Biochemist: The target is a bacterial plasmid stabilization protein: MARHKLEISRTAERQLRKLPADDRRRVARAMVALGDEPHPPGSRKLTGYDDVFRVRVGVYRIIYSVASRTLVIIILKIGHRKDIYR

The starting nanobody, numbered sequentially along its chain, is: EVQLVESGGGVVQPGGSLRLSCAASGFDISDYVMYWYRQAAGIERELIASIFGRFVKDYVDSVKGRFTISRDNSENTMYLQMNSLRAEDTGLYYCASEKKPTGEPPGLEDLYWGQGTLVTVSS

Here is the predicted structure of the unmutated complex.
């Protein structure tokens, strides 16, 4: 029942603002949902990182960290699927 | 307990301005997508604006350029600045938030609502 506090990096916020309006709303709703469920179906832990995860929203990926001790999620960046390899 | 309380409605002439407020309690609005809806007589409630974070704002075409959504996290309050008001803007204005965010678009039954604040634009 403990919701995580959601924080968004300046990088992720800029990336979100650049998306087309429908995509922007869809990605924002997915970010909000992470607060209640930090590991939704389809999320994956990033190899080589302790508490960094990726979740898919259409052609986009949200990269985020989860601090379970403090109940904080930080949205680190948002990328198109073809750009995430960088 | 979640509560949303709208205020700032009133009677104004065409071309005038109003600023609506939505005071929230029971949750931190900075963590959620917050919405403004309006309802004209005989019509279903329509989404007119949304805000997420400090700068991610969306509007329907009919209010773009005239309305500005904003928030003050220290007051846990969302605002709607309405400029260049027209008769077609008359209606009951509601703020809303999701009861349980799932990542899917919410239906009207999936939202918490305030009581609404009435805006009347008449000459």
């Amino acid at each position: 029942m403990a919701r995580h506090k959601l924080e968004i990096s300046r990088t992720a916020e800029r990336q979100l603002r650049k998306l087309p309006a429908d995509d922007r709303r869809r990605v924002a709703r997915a970010m909000v949902a992470l607060g209640d469920e930090p590991h939704p179906p389809g999320s994956r832990k990033l190899t080589g990182y302790d508490d960094v995860f990726r979740v898919r929203v259409g052609v986009y990926r949200i990269i985020y960290s989860v601090a379970s001790r403090t109940l904080v999620i930080i949205i680190l960046k948002i990328g198109h699927r073809k750009d995430i390899y960088r | 307990e979640v509560q949303l309380v709208e205020s700032g409605g009133g009677v104004v002439q065409p071309g005038g301005s109003l600023r609506l407020s939505c005071a929230a309690s029971g949750f931190d609005i900075s963590d959620y997508v917050m919405y403004w809806y309006r309802q004209a007589a005989g019509i279903e409630r329509e989404l007119i604006a949304s805000i997420f974070g400090r700068f991610v704002k969306d509007y329907v075409d009919s209010v773009k350029g005239r309305f500005t959504i904003s928030r003050d996290n220290s007051e846990n309050t969302m605002y709607l600045q309405m400029n260049s008001l027209r008769a077609e803007d008359t209606g009951l204005y509601y703020c809303a938030s999701e009861k349980k965010p799932t990542g899917e678009p919410p239906g009207l039954e999936d939202l918490y609502w305030g009581q609404g604040t009435l805006v009347t634009v008449s000459s």

Where does it sit?

Structural biologist: Every structure and binding effect here is computed, not measured. The site combines arginine-rich helices with a strand. Binder CDR1 meets target Arg3 and Lys5, CDR2 lies across target Glu13, Leu16, Arg24 and Ala28, and CDR3 reaches target Arg29, Val32 and Ala33.

Biochemist: Can I order F55S/D58S without worrying about losing binding?

Structural biologist: Yes, predicted binding improves, making this the running best. In CDR2, Ser55 hydrogen-bonds to target Glu13 and Arg17, charged residues that may prefer a hydroxyl to the ring that rested there. Binder Ser58 trades salt bridges with target Arg24 and Arg25 for a hydrogen bond to Arg24. Neither edit can take sole credit.

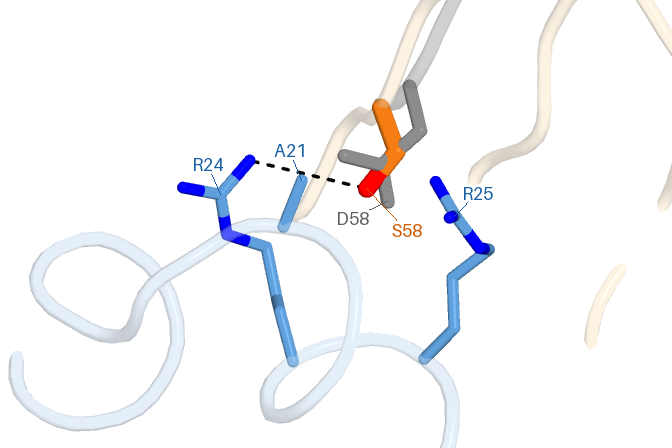
D58S beside target Arg24 and Arg25, with the old side chain gray, the new orange and target residues blue. In every panel, a dashed line is a polar contact in that particular model; a bond that most other predictions lack is treated as absent in the text.

Biochemist: True or false: E98F/P105D would outperform the running best.

Structural biologist: False, predicted binding is far worse. In CDR3, Glu98 grazes target Arg29 and Pro105 rests against it. The variant cannot be placed reliably, so no new contacts explain the drop.

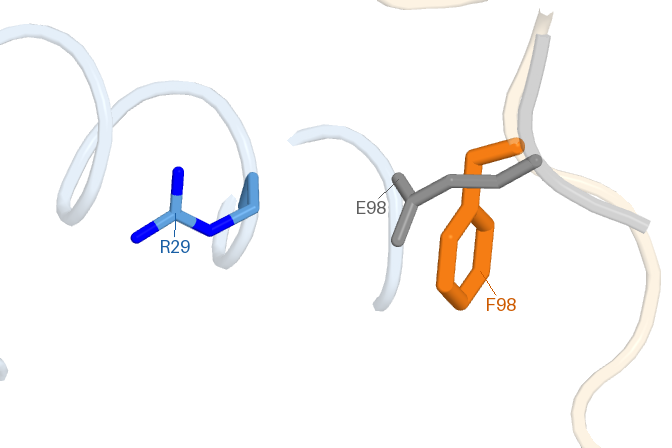
E98F overlaid on the earlier pose, near target Arg29.

Biochemist: Does G103P improve binding?

Structural biologist: Yes, in the prediction, and it carries forward. Gly103 in CDR3 only skims the helix, whereas proline sits against target Ala30, and the backbones of binder Pro103 and Glu104 hydrogen-bond to target Arg29. Proline may also steady the loop.

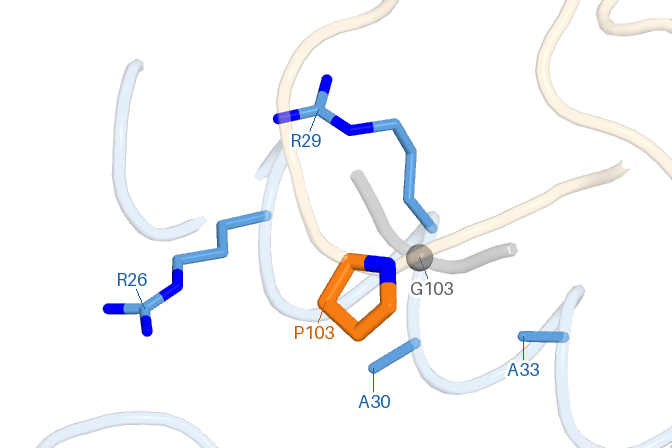
G103P near target Arg26, Arg29, Ala30 and Ala33.

Biochemist: Can I safely order S55V/S58D?

Structural biologist: No, binding is expected to drop. Binder Asp58 regains both salt bridges, but Val55 replaces hydrogen bonds to target Glu13 and Arg17 with packing against Glu13 and Leu16. Binder Tyr32, Val33 and Phe52 also lose some packing.

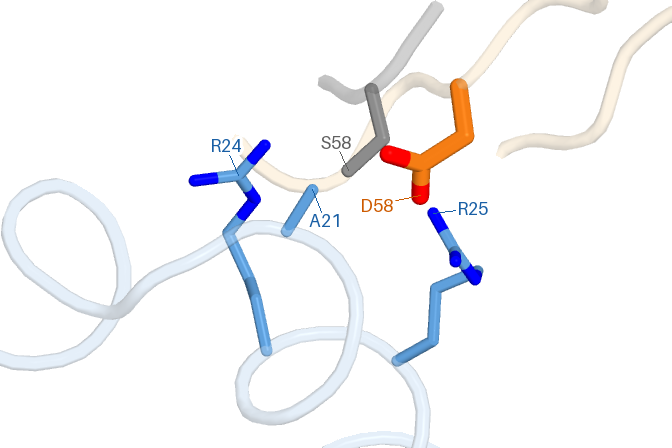
S58D near target Arg24 and Arg25.

Biochemist: True or false: D31F/T102E would beat the running best.

Structural biologist: False, its computed binding is far poorer. Asp31 in CDR1 forms a salt bridge with target Lys5, while Thr102 in CDR3 hardly reaches the target. No trustworthy arrangement emerges; losing that bridge is one possible cause.

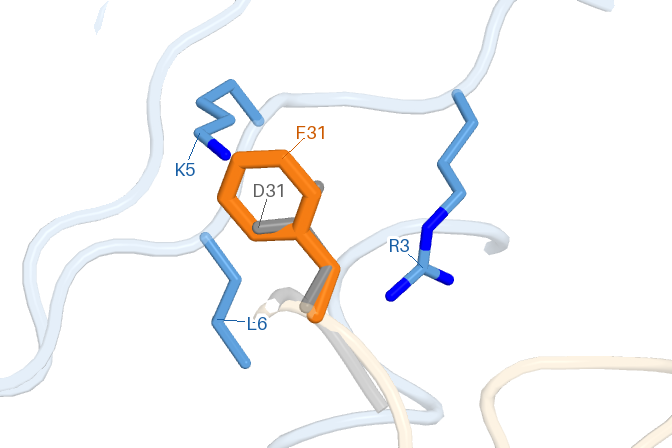
D31F overlaid on the earlier pose, near target Arg3 and Lys5.

Biochemist: Does R54S/P105K improve binding?

Structural biologist: No, predicted binding falls sharply, with no clear placement. Serine cannot keep the salt bridge from CDR2's Arg54 to target Glu13, and binder Lys105 would bring positive charge toward target Arg29. Either could hurt.

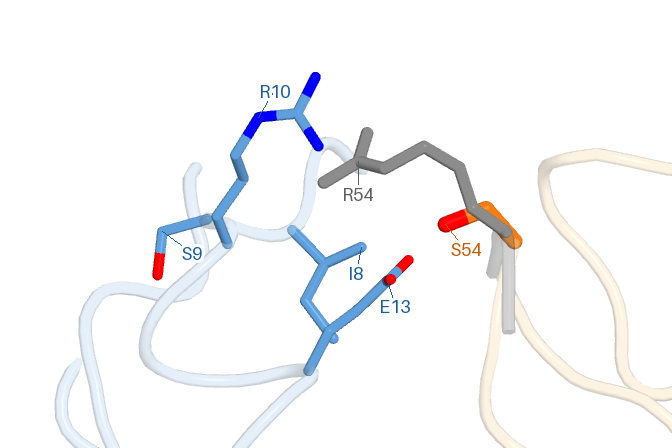
R54S overlaid on the earlier pose, near target Arg10 and Glu13.

Biochemist: Can I order Y35W without losing binding?

Structural biologist: No, a large loss is predicted. Tyr35 in CDR1 just brushes target Arg29, while tryptophan presses against target Arg25. The larger ring may crowd the interface, though the contacts alone don't explain the loss.

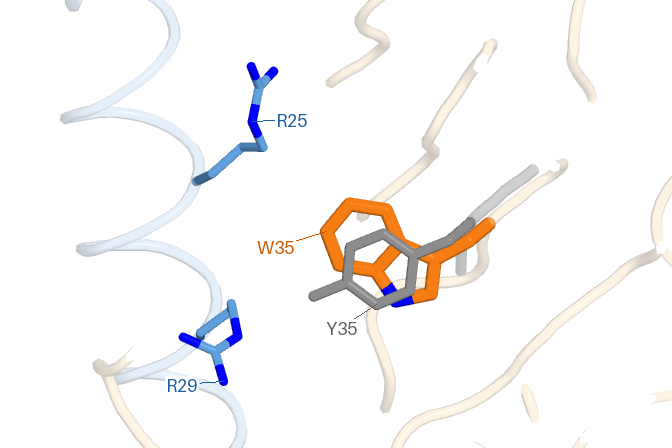
Y35W near target Arg25 and Arg29.

Biochemist: True or false: V56I would outperform the running best.

Structural biologist: False, it is predicted to underperform. In CDR2, isoleucine keeps valine's packing against target Glu13, Leu16 and Arg24 and adds Arg17. The cause is unclear, but more contact need not mean a better fit.

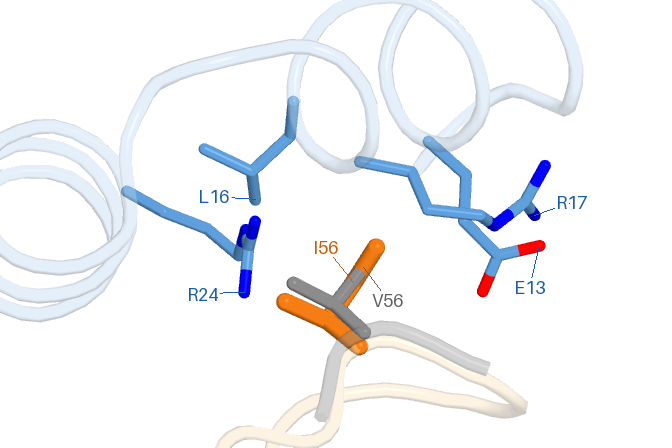
V56I near target Glu13, Leu16, Arg17 and Arg24.

Biochemist: Does D31N/F52I improve binding?

Structural biologist: No, modelled binding worsens. Phe52 in CDR2 covers a hydrophobic patch of target Leu6, Ile8, Leu16, Ala28, Met31 and Val32; isoleucine instead meets target Arg25, Ala28 and Arg29. Binder Asn31 lacks the salt bridge to target Lys5, and binder Asp28 and Ser30 also release that lysine. Both loops appear disturbed.

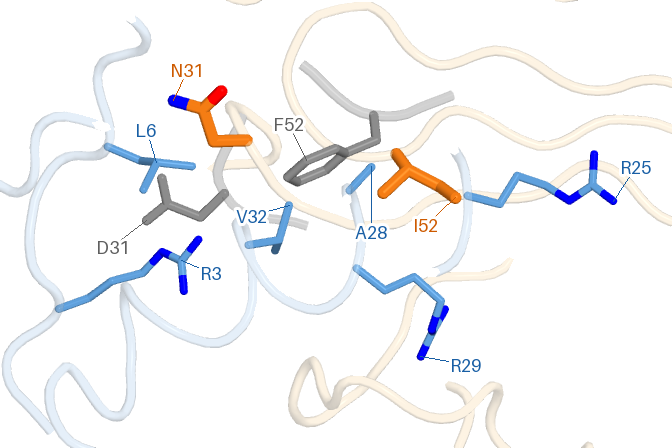
D31N/F52I near target Arg3, Leu6 and Ala28, with the old binder overlaid on the new pose.

Biochemist: Can I order V33L without worry?

Structural biologist: Yes, binding is expected to improve, and it joins the running best. In CDR1, valine touches target Ala28, while the longer leucine reaches target Arg25, perhaps using the arginine's hydrocarbon stem. Binder Glu104 also gains a salt bridge with target Arg26.

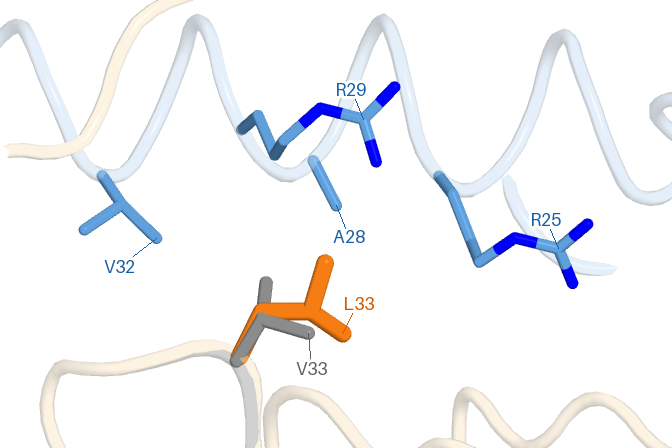
V33L near target Arg25, Ala28 and Arg29.

Biochemist: True or false: P101L would beat the running best.

Structural biologist: False, it is predicted to trail far behind. Pro101 in CDR3 nestles against target Val32 and Ala33, and the leucine variant has no dependable fit. Both residues are nonpolar, so proline's shape or rigidity probably matters.

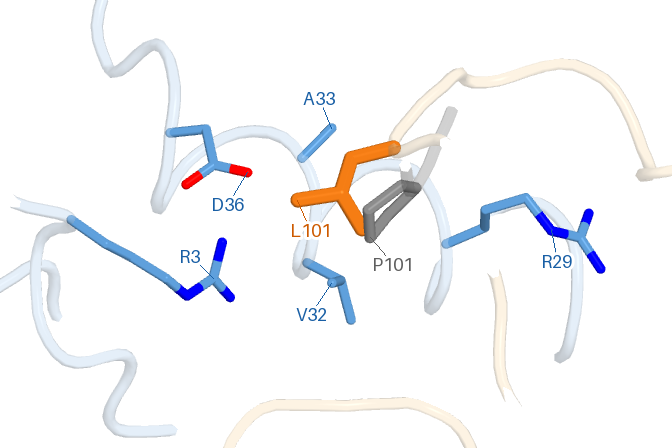
P101L near target Val32 and Ala33.

Biochemist: Does T102Y/E104R improve binding?

Structural biologist: No, predicted binding is much worse and the placement uncertain. Reversing binder Glu104's charge could turn attraction to target Arg26 into repulsion, while binder Tyr102 adds bulk where threonine scarcely makes contact.

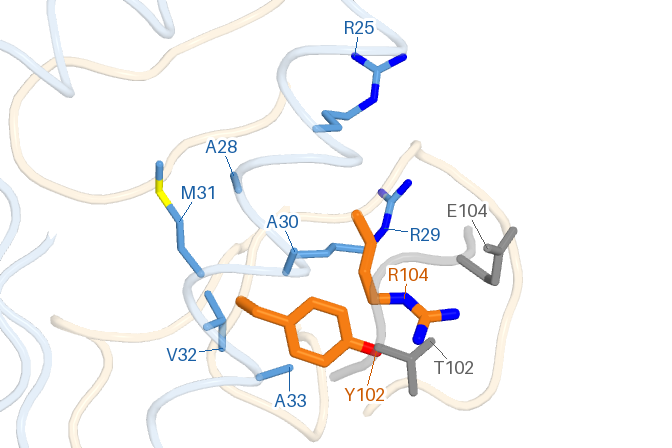
T102Y/E104R overlaid on the earlier pose, near target Arg29 and Ala33.

Biochemist: Can I safely order Y32P/P101A?

Structural biologist: No, a steep drop is predicted, without a reliable structure. Tyr32 in CDR1 hydrogen-bonds to target Arg3 and, like binder Pro101, leans on target Val32. This step replaces both side chains, so their shares of the loss are unknown.

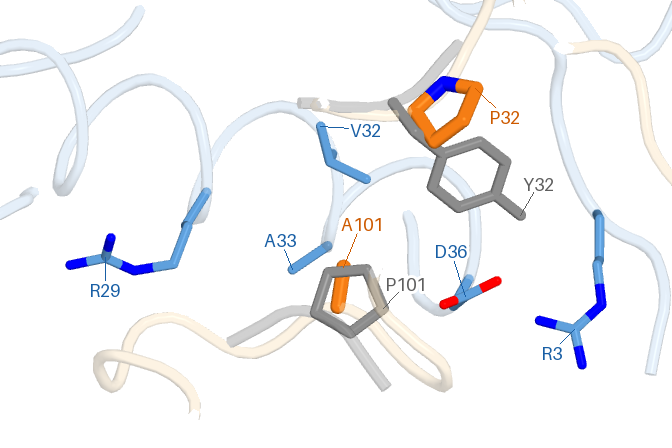
Y32P/P101A near target Arg3, Val32 and Ala33.

Biochemist: True or false: L33F/Y35H would outperform the running best.

Structural biologist: False, computed binding is far weaker. Binder Leu33 lies against target Arg25, with binder Tyr35 close by. Phenylalanine may be too bulky there, but the variant's placement is unresolved and histidine could contribute.

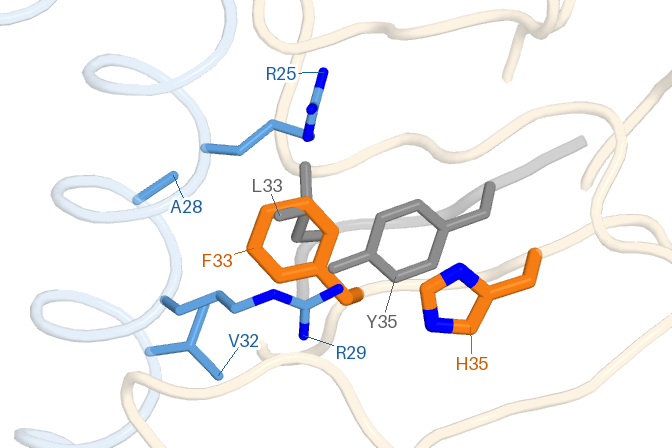
L33F/Y35H near target Arg25 and Arg29.

Biochemist: Does F52Y/E98S improve binding?

Structural biologist: No, predicted binding suffers greatly, and no convincing complex forms. Binder Tyr52 would push a hydroxyl into the hydrophobic patch, and Ser98 might lose glutamate's packing against target Arg29. Both are plausible costs.

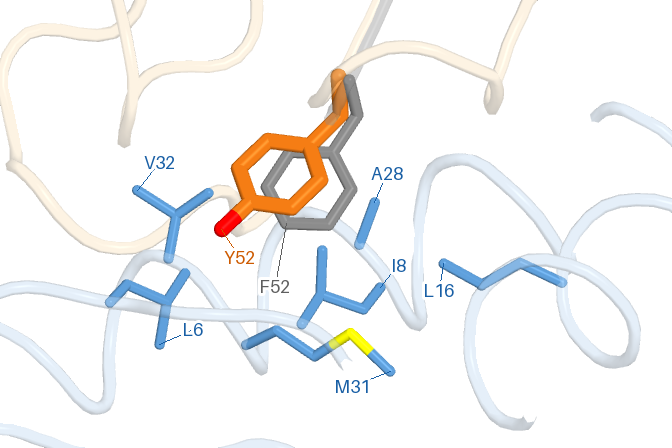
F52Y overlaid on the earlier pose, near target Leu6, Leu16 and Met31.

Biochemist: Can I order G53R/S55T without losing binding?

Structural biologist: No, a decline is predicted. In CDR2, Arg53 adds contacts glycine lacks, including a salt bridge with target Glu7, and Thr55 keeps serine's hydrogen bonds. However, binder Phe52 leaves target Ile8, and binder Asp31 loses its backbone bond to target Arg3, which may outweigh the gains.

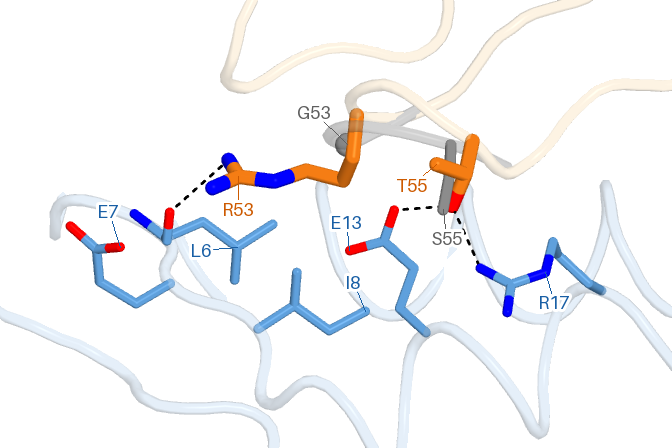
G53R/S55T near target Glu7, Ile8, Glu13 and Arg17.

Biochemist: True or false: S58D/E98D would beat the running best.

Structural biologist: True, predicted binding improves, and both edits stay. Binder Asp58 swaps a hydrogen bond for salt bridges with target Arg24 and Arg25, while the binder's shorter Asp98 eases away from target Arg29. This suggests valine was the liability in S55V/S58D, though no step isolates it.

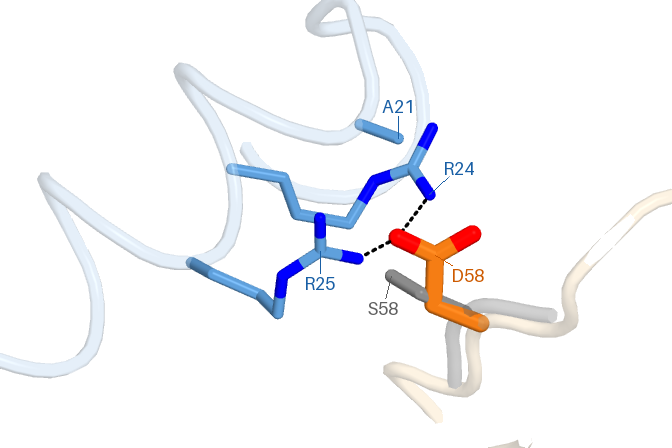
S58D near target Ala21, Arg24 and Arg25.

Biochemist: Does F52P improve binding?

Structural biologist: No, modelled binding is far worse, with no credible placement. Proline probably cannot span the hydrophobic patch as binder Phe52 does, and may distort CDR2.

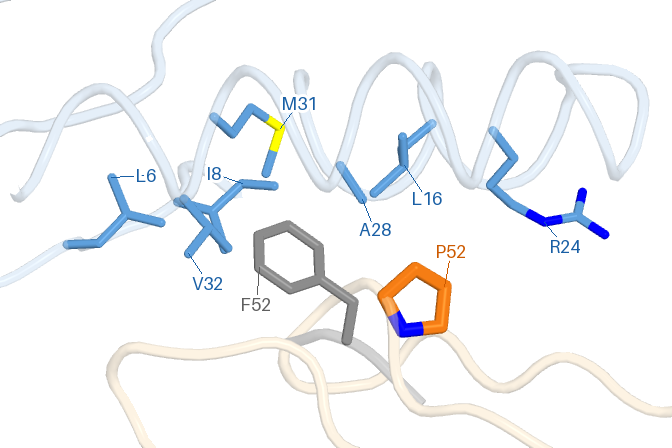
F52P near target Leu6, Leu16, Met31 and Val32.

Biochemist: Which design is best overall?

Structural biologist: The one carrying V33L/F55S/E98D/G103P, with binder Asp58 restored. Its predicted binding is far better than the start's, with moderate confidence in the interface. Its sequence is: EVQLVESGGGVVQPGGSLRLSCAASGFDISDYLMYWYRQAAGIERELIASIFGRSVKDYVDSVKGRFTISRDNSENTMYLQMNSLRAEDTGLYYCASDKKPTPEPPGLEDLYWGQGTLVTVSS

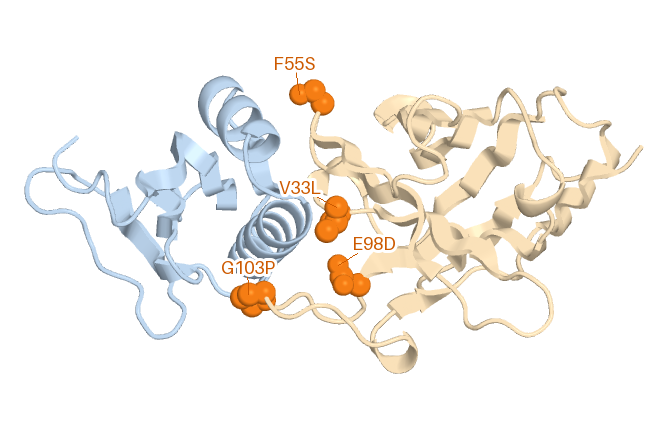
The final complex, with the target pale blue, the binder pale orange and side chains differing from the start as orange spheres.

Biochemist: What does this target want from a binder?

Structural biologist: The predictions favor binder Phe52 on the hydrophobic patch, with acids facing the surrounding positive charges: binder Asp28 and Asp31 at target Lys5, and binder Asp58 at target Arg24 and Arg25. They also favor a small polar Ser55 facing target Glu13 and Arg17, and packing from the binder's aromatic Tyr32, aliphatic Leu33 and Val56, and rigid Pro101 and Pro103. They argue against enlarging binder Tyr35 or Val56 and against replacing Phe52 or Pro101. Less certainly, since those edits come in pairs, they disfavor new positive charge in CDR3 opposite the target's arginines.